Scientist: How does a small protein hold on to a stretch of beta strands and loops where backbone groups need hydrogen bonds, aromatic rings need cover and charged side chains lie close by? The target is a DUF427 domain-containing protein from Gammaproteobacteria, and the binder is a 69-residue minibinder.

Target: MSHLCIRLINSDELLVSADAGQVQQIEGNYYIHPDCIDKDKFETSDRIYNCPVKGTSYWVDVKTKRGYLNDICWVYPDPLPDYRHIAGWYGFYPEQRKYEIEI

Starting binder: QPRKRMSEEDIEAFARLIRELLARGLPLPPGHYGNRDAYRRALEEAVKTGKPVDMSGVERLDAAPPPPP

Here is the predicted structure of the unmutated complex.
């Protein structure tokens, strides 16, 4: 893989564009380097998930041209030690009704 | 619909509380939670008292979790 895009479903709008070095695939999910995340569009919300293995994560919403979408991705800002390599990276399900991942 | 924001300052404050609790062997109950202010108060009380974190007064949310590892 040389490049990854995440595109809003049935749309020309790109949500994410990342080079291979800005992507990790962990337990089937894609983790995207924070530099690929437009902080004007992606907003970390107060919806919290406490994972017994990875630590505390926050769900992230996104502003799109077609409206606001809740829970498009998640982030672990300070994960448990075994998962420090994803600290601050944004996690995306590989299959999701709201977007398509293009490699 | 937009939810309440977690600012960088909010995230850092929570991270400090969580690190302190984990250092004392006080784990966080698993699951999805909302009501940022109630969540923060529950963590602060546990740090203050050294007793297990009590999330009973914190709103639980419908599940859409990341997959477990």
């Amino acid at each position: 893989m040389s490049h990854l895009c995440i595109r809003l479903i049935n749309s020309d709008e790109l949500l994410v564009s990342a080079d291979a070095g800005q992507v990790q695939q962990i337990e089937g999910n894609y983790y995207i380097h924070p530099d690929c995340i437009d902080k004007d569009k992606f907003e970390t919300s107060d919806r919290i998930y406490n994972c017994p293995v990875k630590g505390t994560s926050y769900w992230v919403d996104v502003k799109t041209k077609r409206g606001y979408l809740n829970d498009i991705c998640w982030v672990y800002p300070d994960p448990l030690p075994d998962y420090r390599h994803i600290a601050g990276w944004y996690g995306f399900y590989p299959e999701q009704r709201k977007y398509e991942i293009e490699i | 619909q937009p939810r309440k924001r977690m600012s960088e300052e909010d995230i850092e404050a929570f991270a400090r509380l969580i690190r302190e609790l984990l250092a004392r062997g006080l784990p966080l109950p698993p699951g999805h939670y909302g009501n940022r202010d109630a969540y923060r108060r529950a963590l602060e009380e546990a740090v203050k008292t050294g007793k297990p974190v009590d999330m009973s007064g914190v709103e639980r949310l419908d599940a859409a979790p990341p997959p477990p590892p």

Colleague: Every structure and change in binding here is a computational prediction, with nothing measured. Each mutant is compared with the baseline, the best design so far.

Scientist: Take binder edits Y to A at position 33 and D to G at position 62. Y33 pairs its backbone with target I48; D62 has no steady contact. Which way does predicted binding move?

Colleague: Sharply downward. A33 only grazes target I48, and binder G31 and H32 lose their hydrogen bonds too. The tyrosine may steady this short strand, though the added glycine could contribute to the loss.

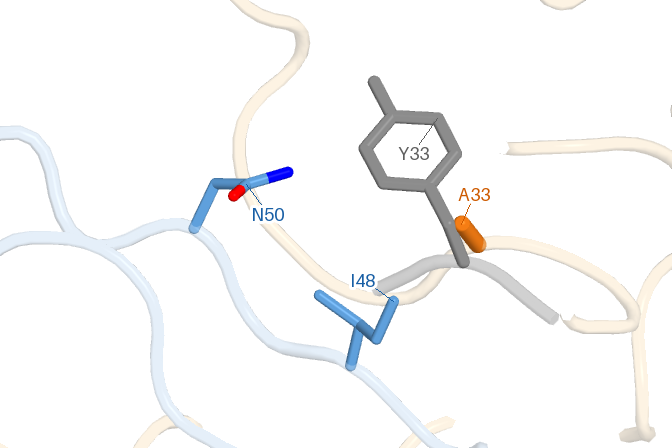
Y to A at position 33 near target I48 and N50, with the old side chain gray, the new orange and target residues blue. Each close-up shows one of several predicted models, with close polar atoms joined by dashes; a bond that most other predictions lack is treated as absent in the text.

Scientist: Try Y to E at position 33, again opposite target I48, and A to D at position 63, which skims target R47. Does the modelled complex tighten or loosen?

Colleague: It loosens greatly. Both acids merely brush target R47, and the pairing with I48 disappears. A nearby positive charge apparently cannot compensate for a disturbed strand.

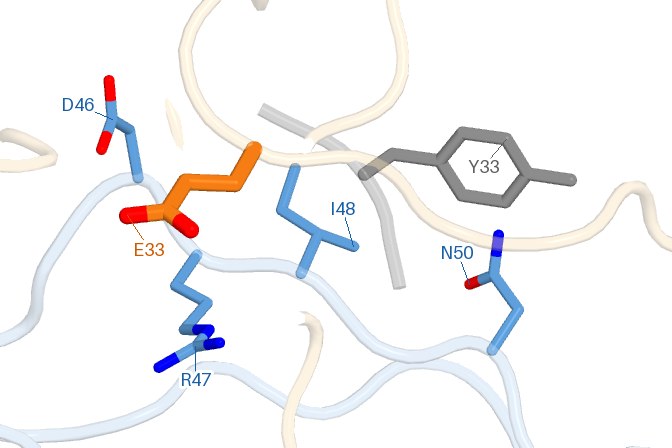
Y to E at position 33, near target R47 and I48.

Scientist: Now M to T at position 6 and I to L at position 11. M6 nestles against target T44, S45, D46 and Y58; I11 meets target Y58 and P77. Predict the shift in affinity.

Colleague: It likely drops steeply. T6 keeps the backbone bond to target T44 but covers less surface, and L11 loses target P77. Side-chain reach and shape probably matter here.

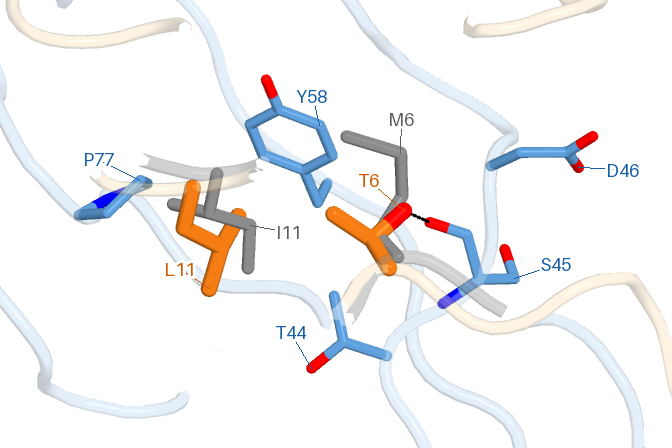
M to T at position 6 and I to L at position 11, with target T44, Y58 and P77.

Scientist: What of P to Y at position 2 and R to L at position 3? P2 rests on target Y68, and R3 forms salt bridges with target D61 and D71. Where does computed binding go?

Colleague: Far down. Neither replacement holds a contact, and binder Q1 and K4 lose their backbone bonds. Leucine cannot pair with acids, which may help release this end of the chain.

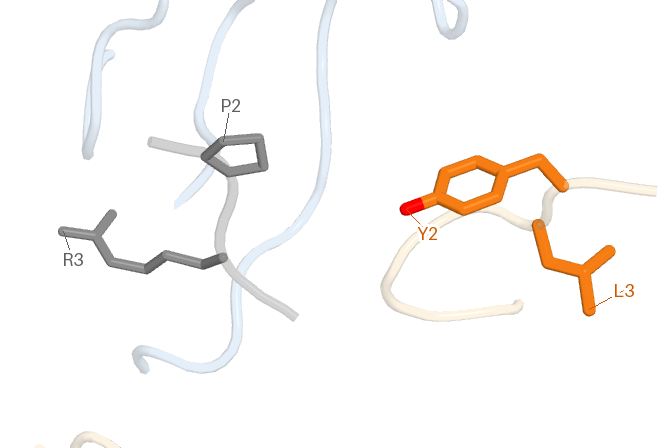
P to Y at position 2 and R to L at position 3, with the old binder laid onto the new pose and no target residue near enough to draw.

Scientist: Consider R to S at position 5 and I to E at position 11. R5 pairs with target E43, while I11 covers target Y58 and P77. Is the modelled complex tighter or looser?

Colleague: Much looser, with no reliable placement of the binder. Plausibly, removing a salt bridge while putting a charge against nonpolar rings costs too much.

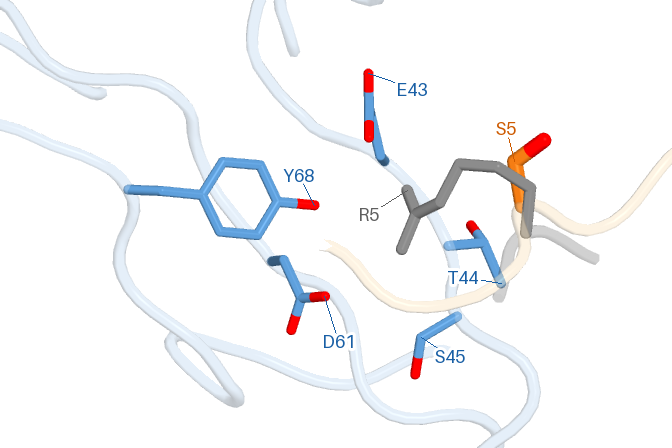
R to S at position 5, near target E43 and T44.

Scientist: Next come L to V at position 22, in light contact with target L80, and Y to K at position 33, the partner of target I48. Your prediction for affinity?

Colleague: A large drop is likely. Binder G34 takes over the pairing with target I48, and binder H32 leaves target W59, suggesting a slipped strand. Alanine, glutamate and lysine all lose the original pairing, though each comes with another edit.

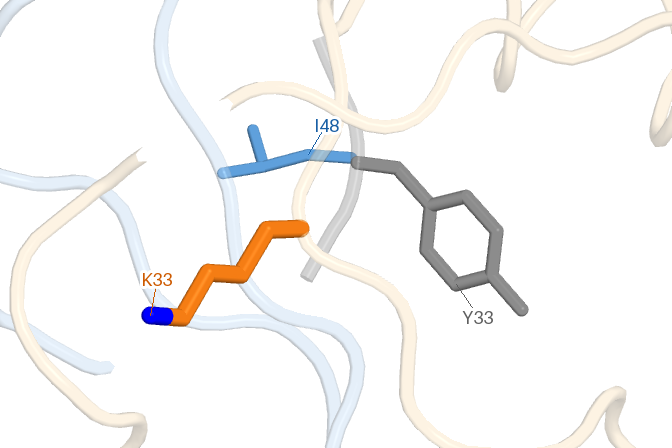
Y to K at position 33 beside target I48, with the old binder laid onto the new pose.

Scientist: Take F to W at position 14 and L to E at position 61. F14 grazes target I48 and Y58; L61 leans on target R47. Which direction does predicted binding take?

Colleague: Downward. W14 sits more fully against target I48 and Y58, and E61 gains a salt bridge with target R47, but binder I18 loses target T56. The larger ring may displace the helix; the contacts don't settle it.

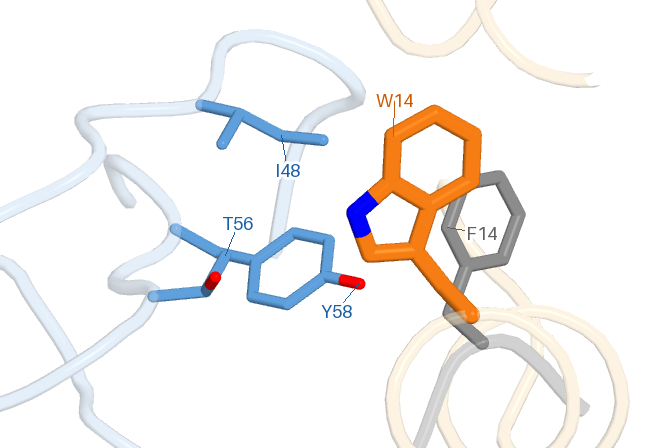
F to W at position 14, with target I48, T56 and Y58.

Scientist: Try M to L at position 55 and P to A at position 67. M55 hardly reaches target N50, and P67 lies against target Y93. Does the computed complex tighten or loosen?

Colleague: It tightens, and both edits enter the baseline. L55 stays marginal, while the backbones of binder A67 and P69 gain hydrogen bonds to target Y93 and Y76, respectively. Removing proline frees an amide and may let the tail settle, though neither edit is isolated.

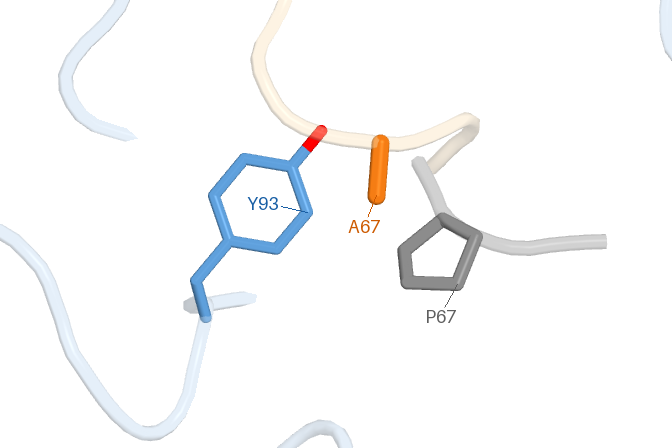
P to A at position 67 beside target Y93, with the old binder laid onto the new pose.

Scientist: From that baseline, take G to F at position 31 and P to Y at position 69. G31 pairs with target N50; P69 now lies against target Y49, W59 and W74. How should affinity shift?

Colleague: It likely falls a long way. F31 loses the backbone pairing, and Y69 leaves the aromatic cluster for target E27. The approach to the strand may need glycine's small size or flexibility.

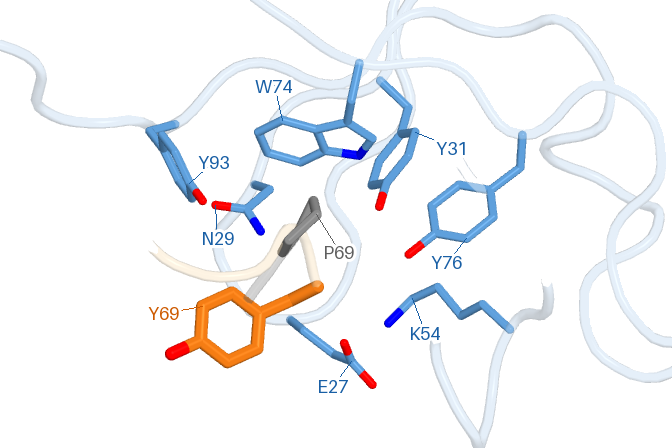
P to Y at position 69, with target E27, Y31, K54 and W74.

Scientist: Now R to M at position 3, which bridges to target D61 and D71, and M to K at position 6, which lies between target T44 and Y58. Which way does modelled binding move?

Colleague: Steeply downward, and the binder's position becomes uncertain. Charge is removed beside those acids and added where methionine fits, so its location probably matters even when net charge is preserved.

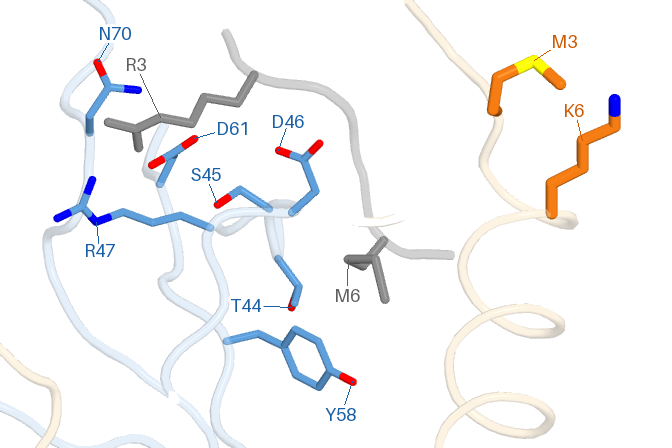
R to M at position 3 and M to K at position 6, laid onto the earlier pose near target T44, Y58 and D61.

Scientist: Consider P to V at position 30 and H to M at position 32. P30 meets target P52; H32 contacts target Y49 and hydrogen-bonds to W59. Tighter or looser in the model?

Colleague: Far looser. V30 keeps its contact and M32 still reaches both aromatics, but the hydrogen bond is gone. Nonpolar contact alone seems insufficient there.

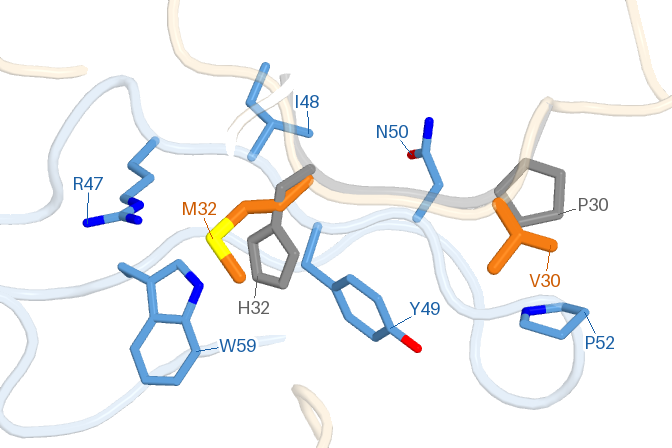
P to V at position 30 and H to M at position 32, with target Y49, P52 and W59.

Scientist: What about M to Y at position 6 and G to A at position 31? Their backbones pair with target T44 and N50, respectively. Predict the effect on affinity.

Colleague: It likely drops heavily, with no dependable arrangement to inspect. Extra bulk could obstruct backbone pairing at either site.

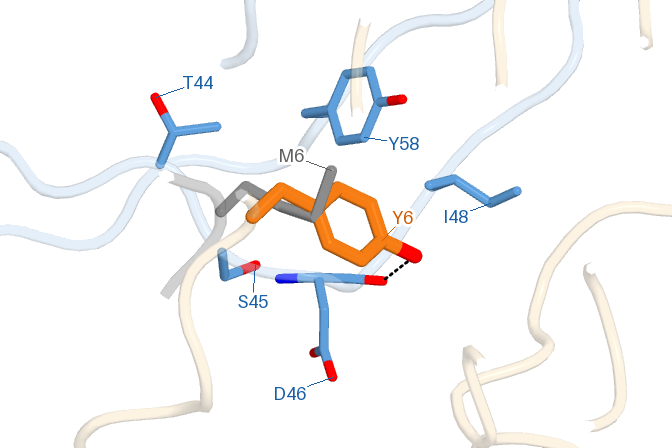
M to Y at position 6, near target T44, D46 and Y58.

Scientist: Then M to F at position 6, against target T44 and Y58, with H to R at position 32, bonded to target W59. Where does predicted binding head?

Colleague: Far downward, without a trustworthy pose. A rigid ring may not fit where methionine bends, and arginine may be too long to replace histidine.

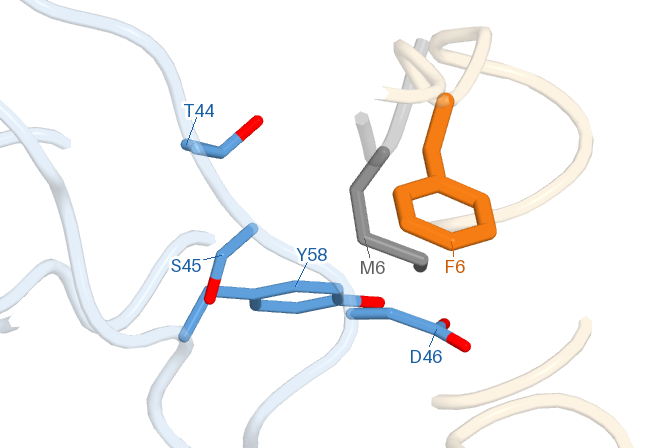
M to F at position 6, near target T44, S45 and Y58.

Scientist: At those same contacts, try M to L at position 6 and H to F at position 32. Does the modelled complex tighten or loosen?

Colleague: It loosens greatly. L6 loses target T44, F32 takes the pairing with target I48 from binder Y33, and binder G31 loses its bond to target N50. Even replacements of similar size appear to disrupt the backbone alignment.

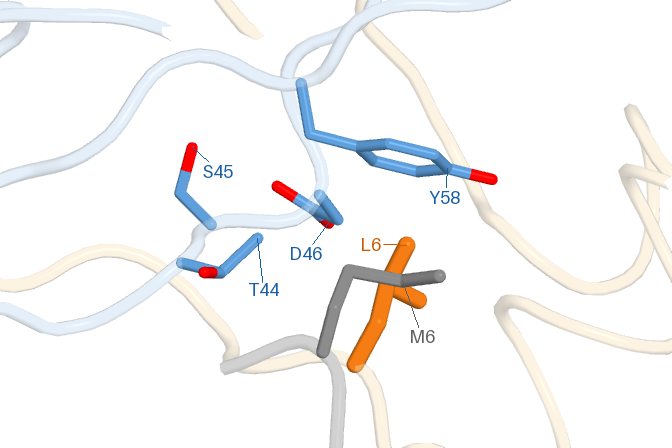
M to L at position 6, with target T44, D46 and Y58.

Scientist: Take I to G at position 11 and F to V at position 14. In this baseline, I11 touches target P77, and F14 rests on target I48 and Y58. What shift in affinity do you expect?

Colleague: A large predicted decline. G11 holds no contact, V14 scarcely reaches target Y58, and binder M6 loses some packing. Smaller side chains probably leave this face underfilled, and glycine may weaken the helix.

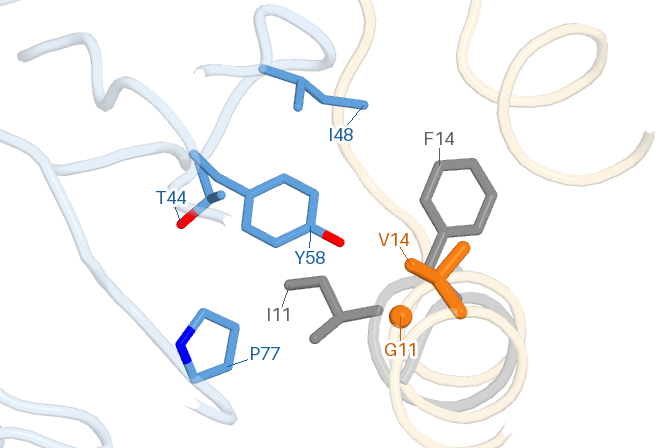
I to G at position 11 and F to V at position 14, with target I48, Y58 and P77.

Scientist: Next, I to S at position 11, beside target P77, and A to L at position 63, which skims target R47. Which way does computed binding go?

Colleague: Sharply down, with no well-defined complex. Serine may be too small and polar for that patch, although the leucine could share responsibility.

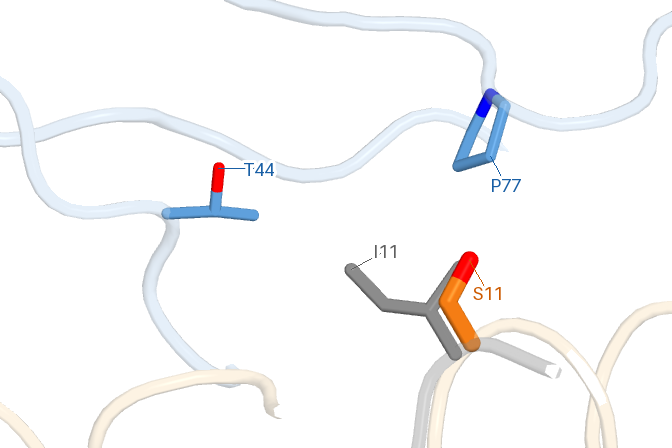
I to S at position 11, near target T44 and P77.

Scientist: Consider F to L at position 14 and P to W at position 69. F14 meets target I48 and Y58; P69 meets target Y49, W59 and W74. Is the modelled complex tighter or looser?

Colleague: Neither; it is about the same, so the baseline stays. L14 retains target Y58, while W69 leaves the cluster and bonds through its backbone to target Y31. Gains elsewhere, including a bond from binder P66 to target Y93, may offset the losses.

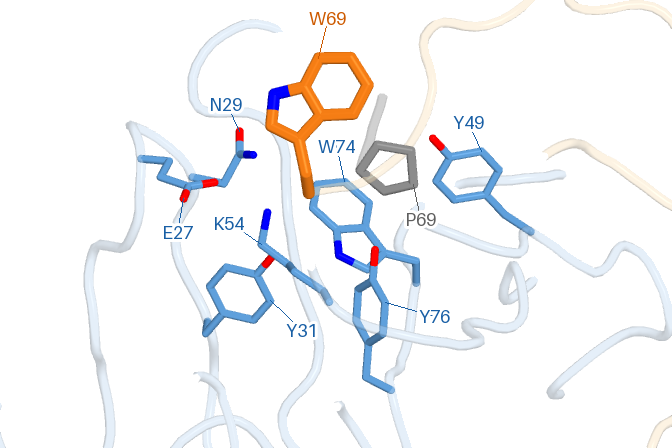
P to W at position 69, with target Y31, Y49 and W74.

Scientist: Try F to H at position 14, against target I48 and Y58, and H to Q at position 32, against target Y49 and W59. Predict the direction for affinity.

Colleague: Upward; affinity likely rises, and both edits join the baseline. H14 keeps target I48 and hydrogen-bonds to target Y58, while Q32 preserves the bond to target W59. Binder N35 gains bonds to target D46 and Y58. Combining packing with polar partners seems to suit these aromatics, though neither edit can take sole credit.

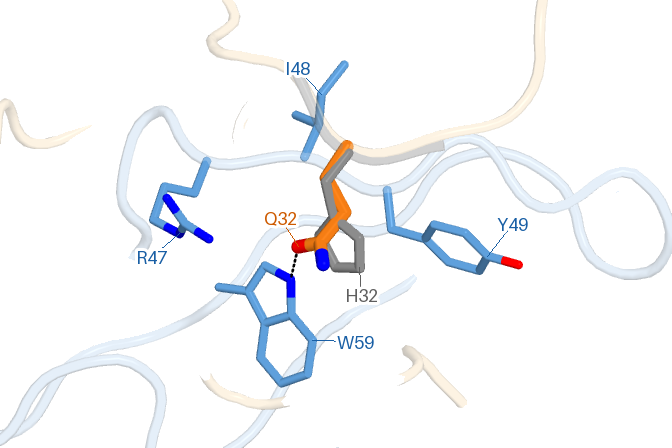
H to Q at position 32, with target Y49 and W59.

Scientist: Which design comes out best overall?

Colleague: The one carrying F to H at position 14, H to Q at position 32, M to L at position 55 and P to A at position 67. It is predicted to bind far better than the start, with a confidently modelled interface.

Final binder: QPRKRMSEEDIEAHARLIRELLARGLPLPPGQYGNRDAYRRALEEAVKTGKPVDLSGVERLDAAPPAPP

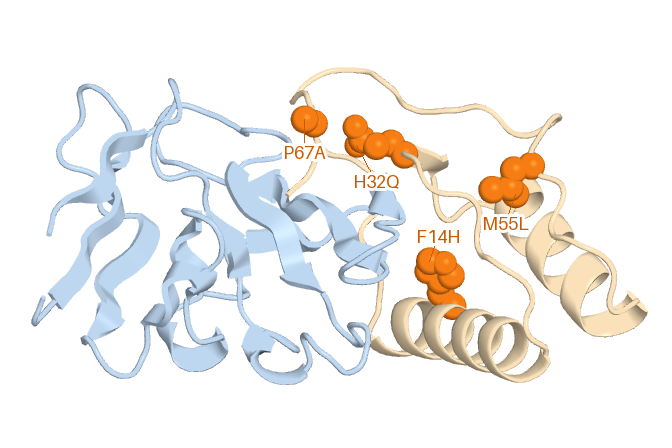
The whole final complex, with the target pale blue, the binder pale orange and side chains that differ from the start as orange spheres.

Scientist: So what does this target want from a binder?

Colleague: The predictions favor backbone pairing: binder M6 with target T44, binder Y33 with target I48, and binder G31 with target N50. Around that frame, they favor a positive R3 near the target's acids, flexible methionine at position 6, isoleucine at 11, a ring that can hydrogen-bond at 14, and a neutral polar side chain at 32 facing target W59. The tail seems more adaptable, with alanine at 67 offering its backbone to target Y93.

Since the edits come in pairs, each preference is an inference. The predictions argue against enlarging binder G31, replacing its M6 or Y33, stripping charge from R3 or R5, making position 11 small or polar, or making position 32 purely nonpolar. They also warn that a new contact, even a salt bridge, need not improve the design.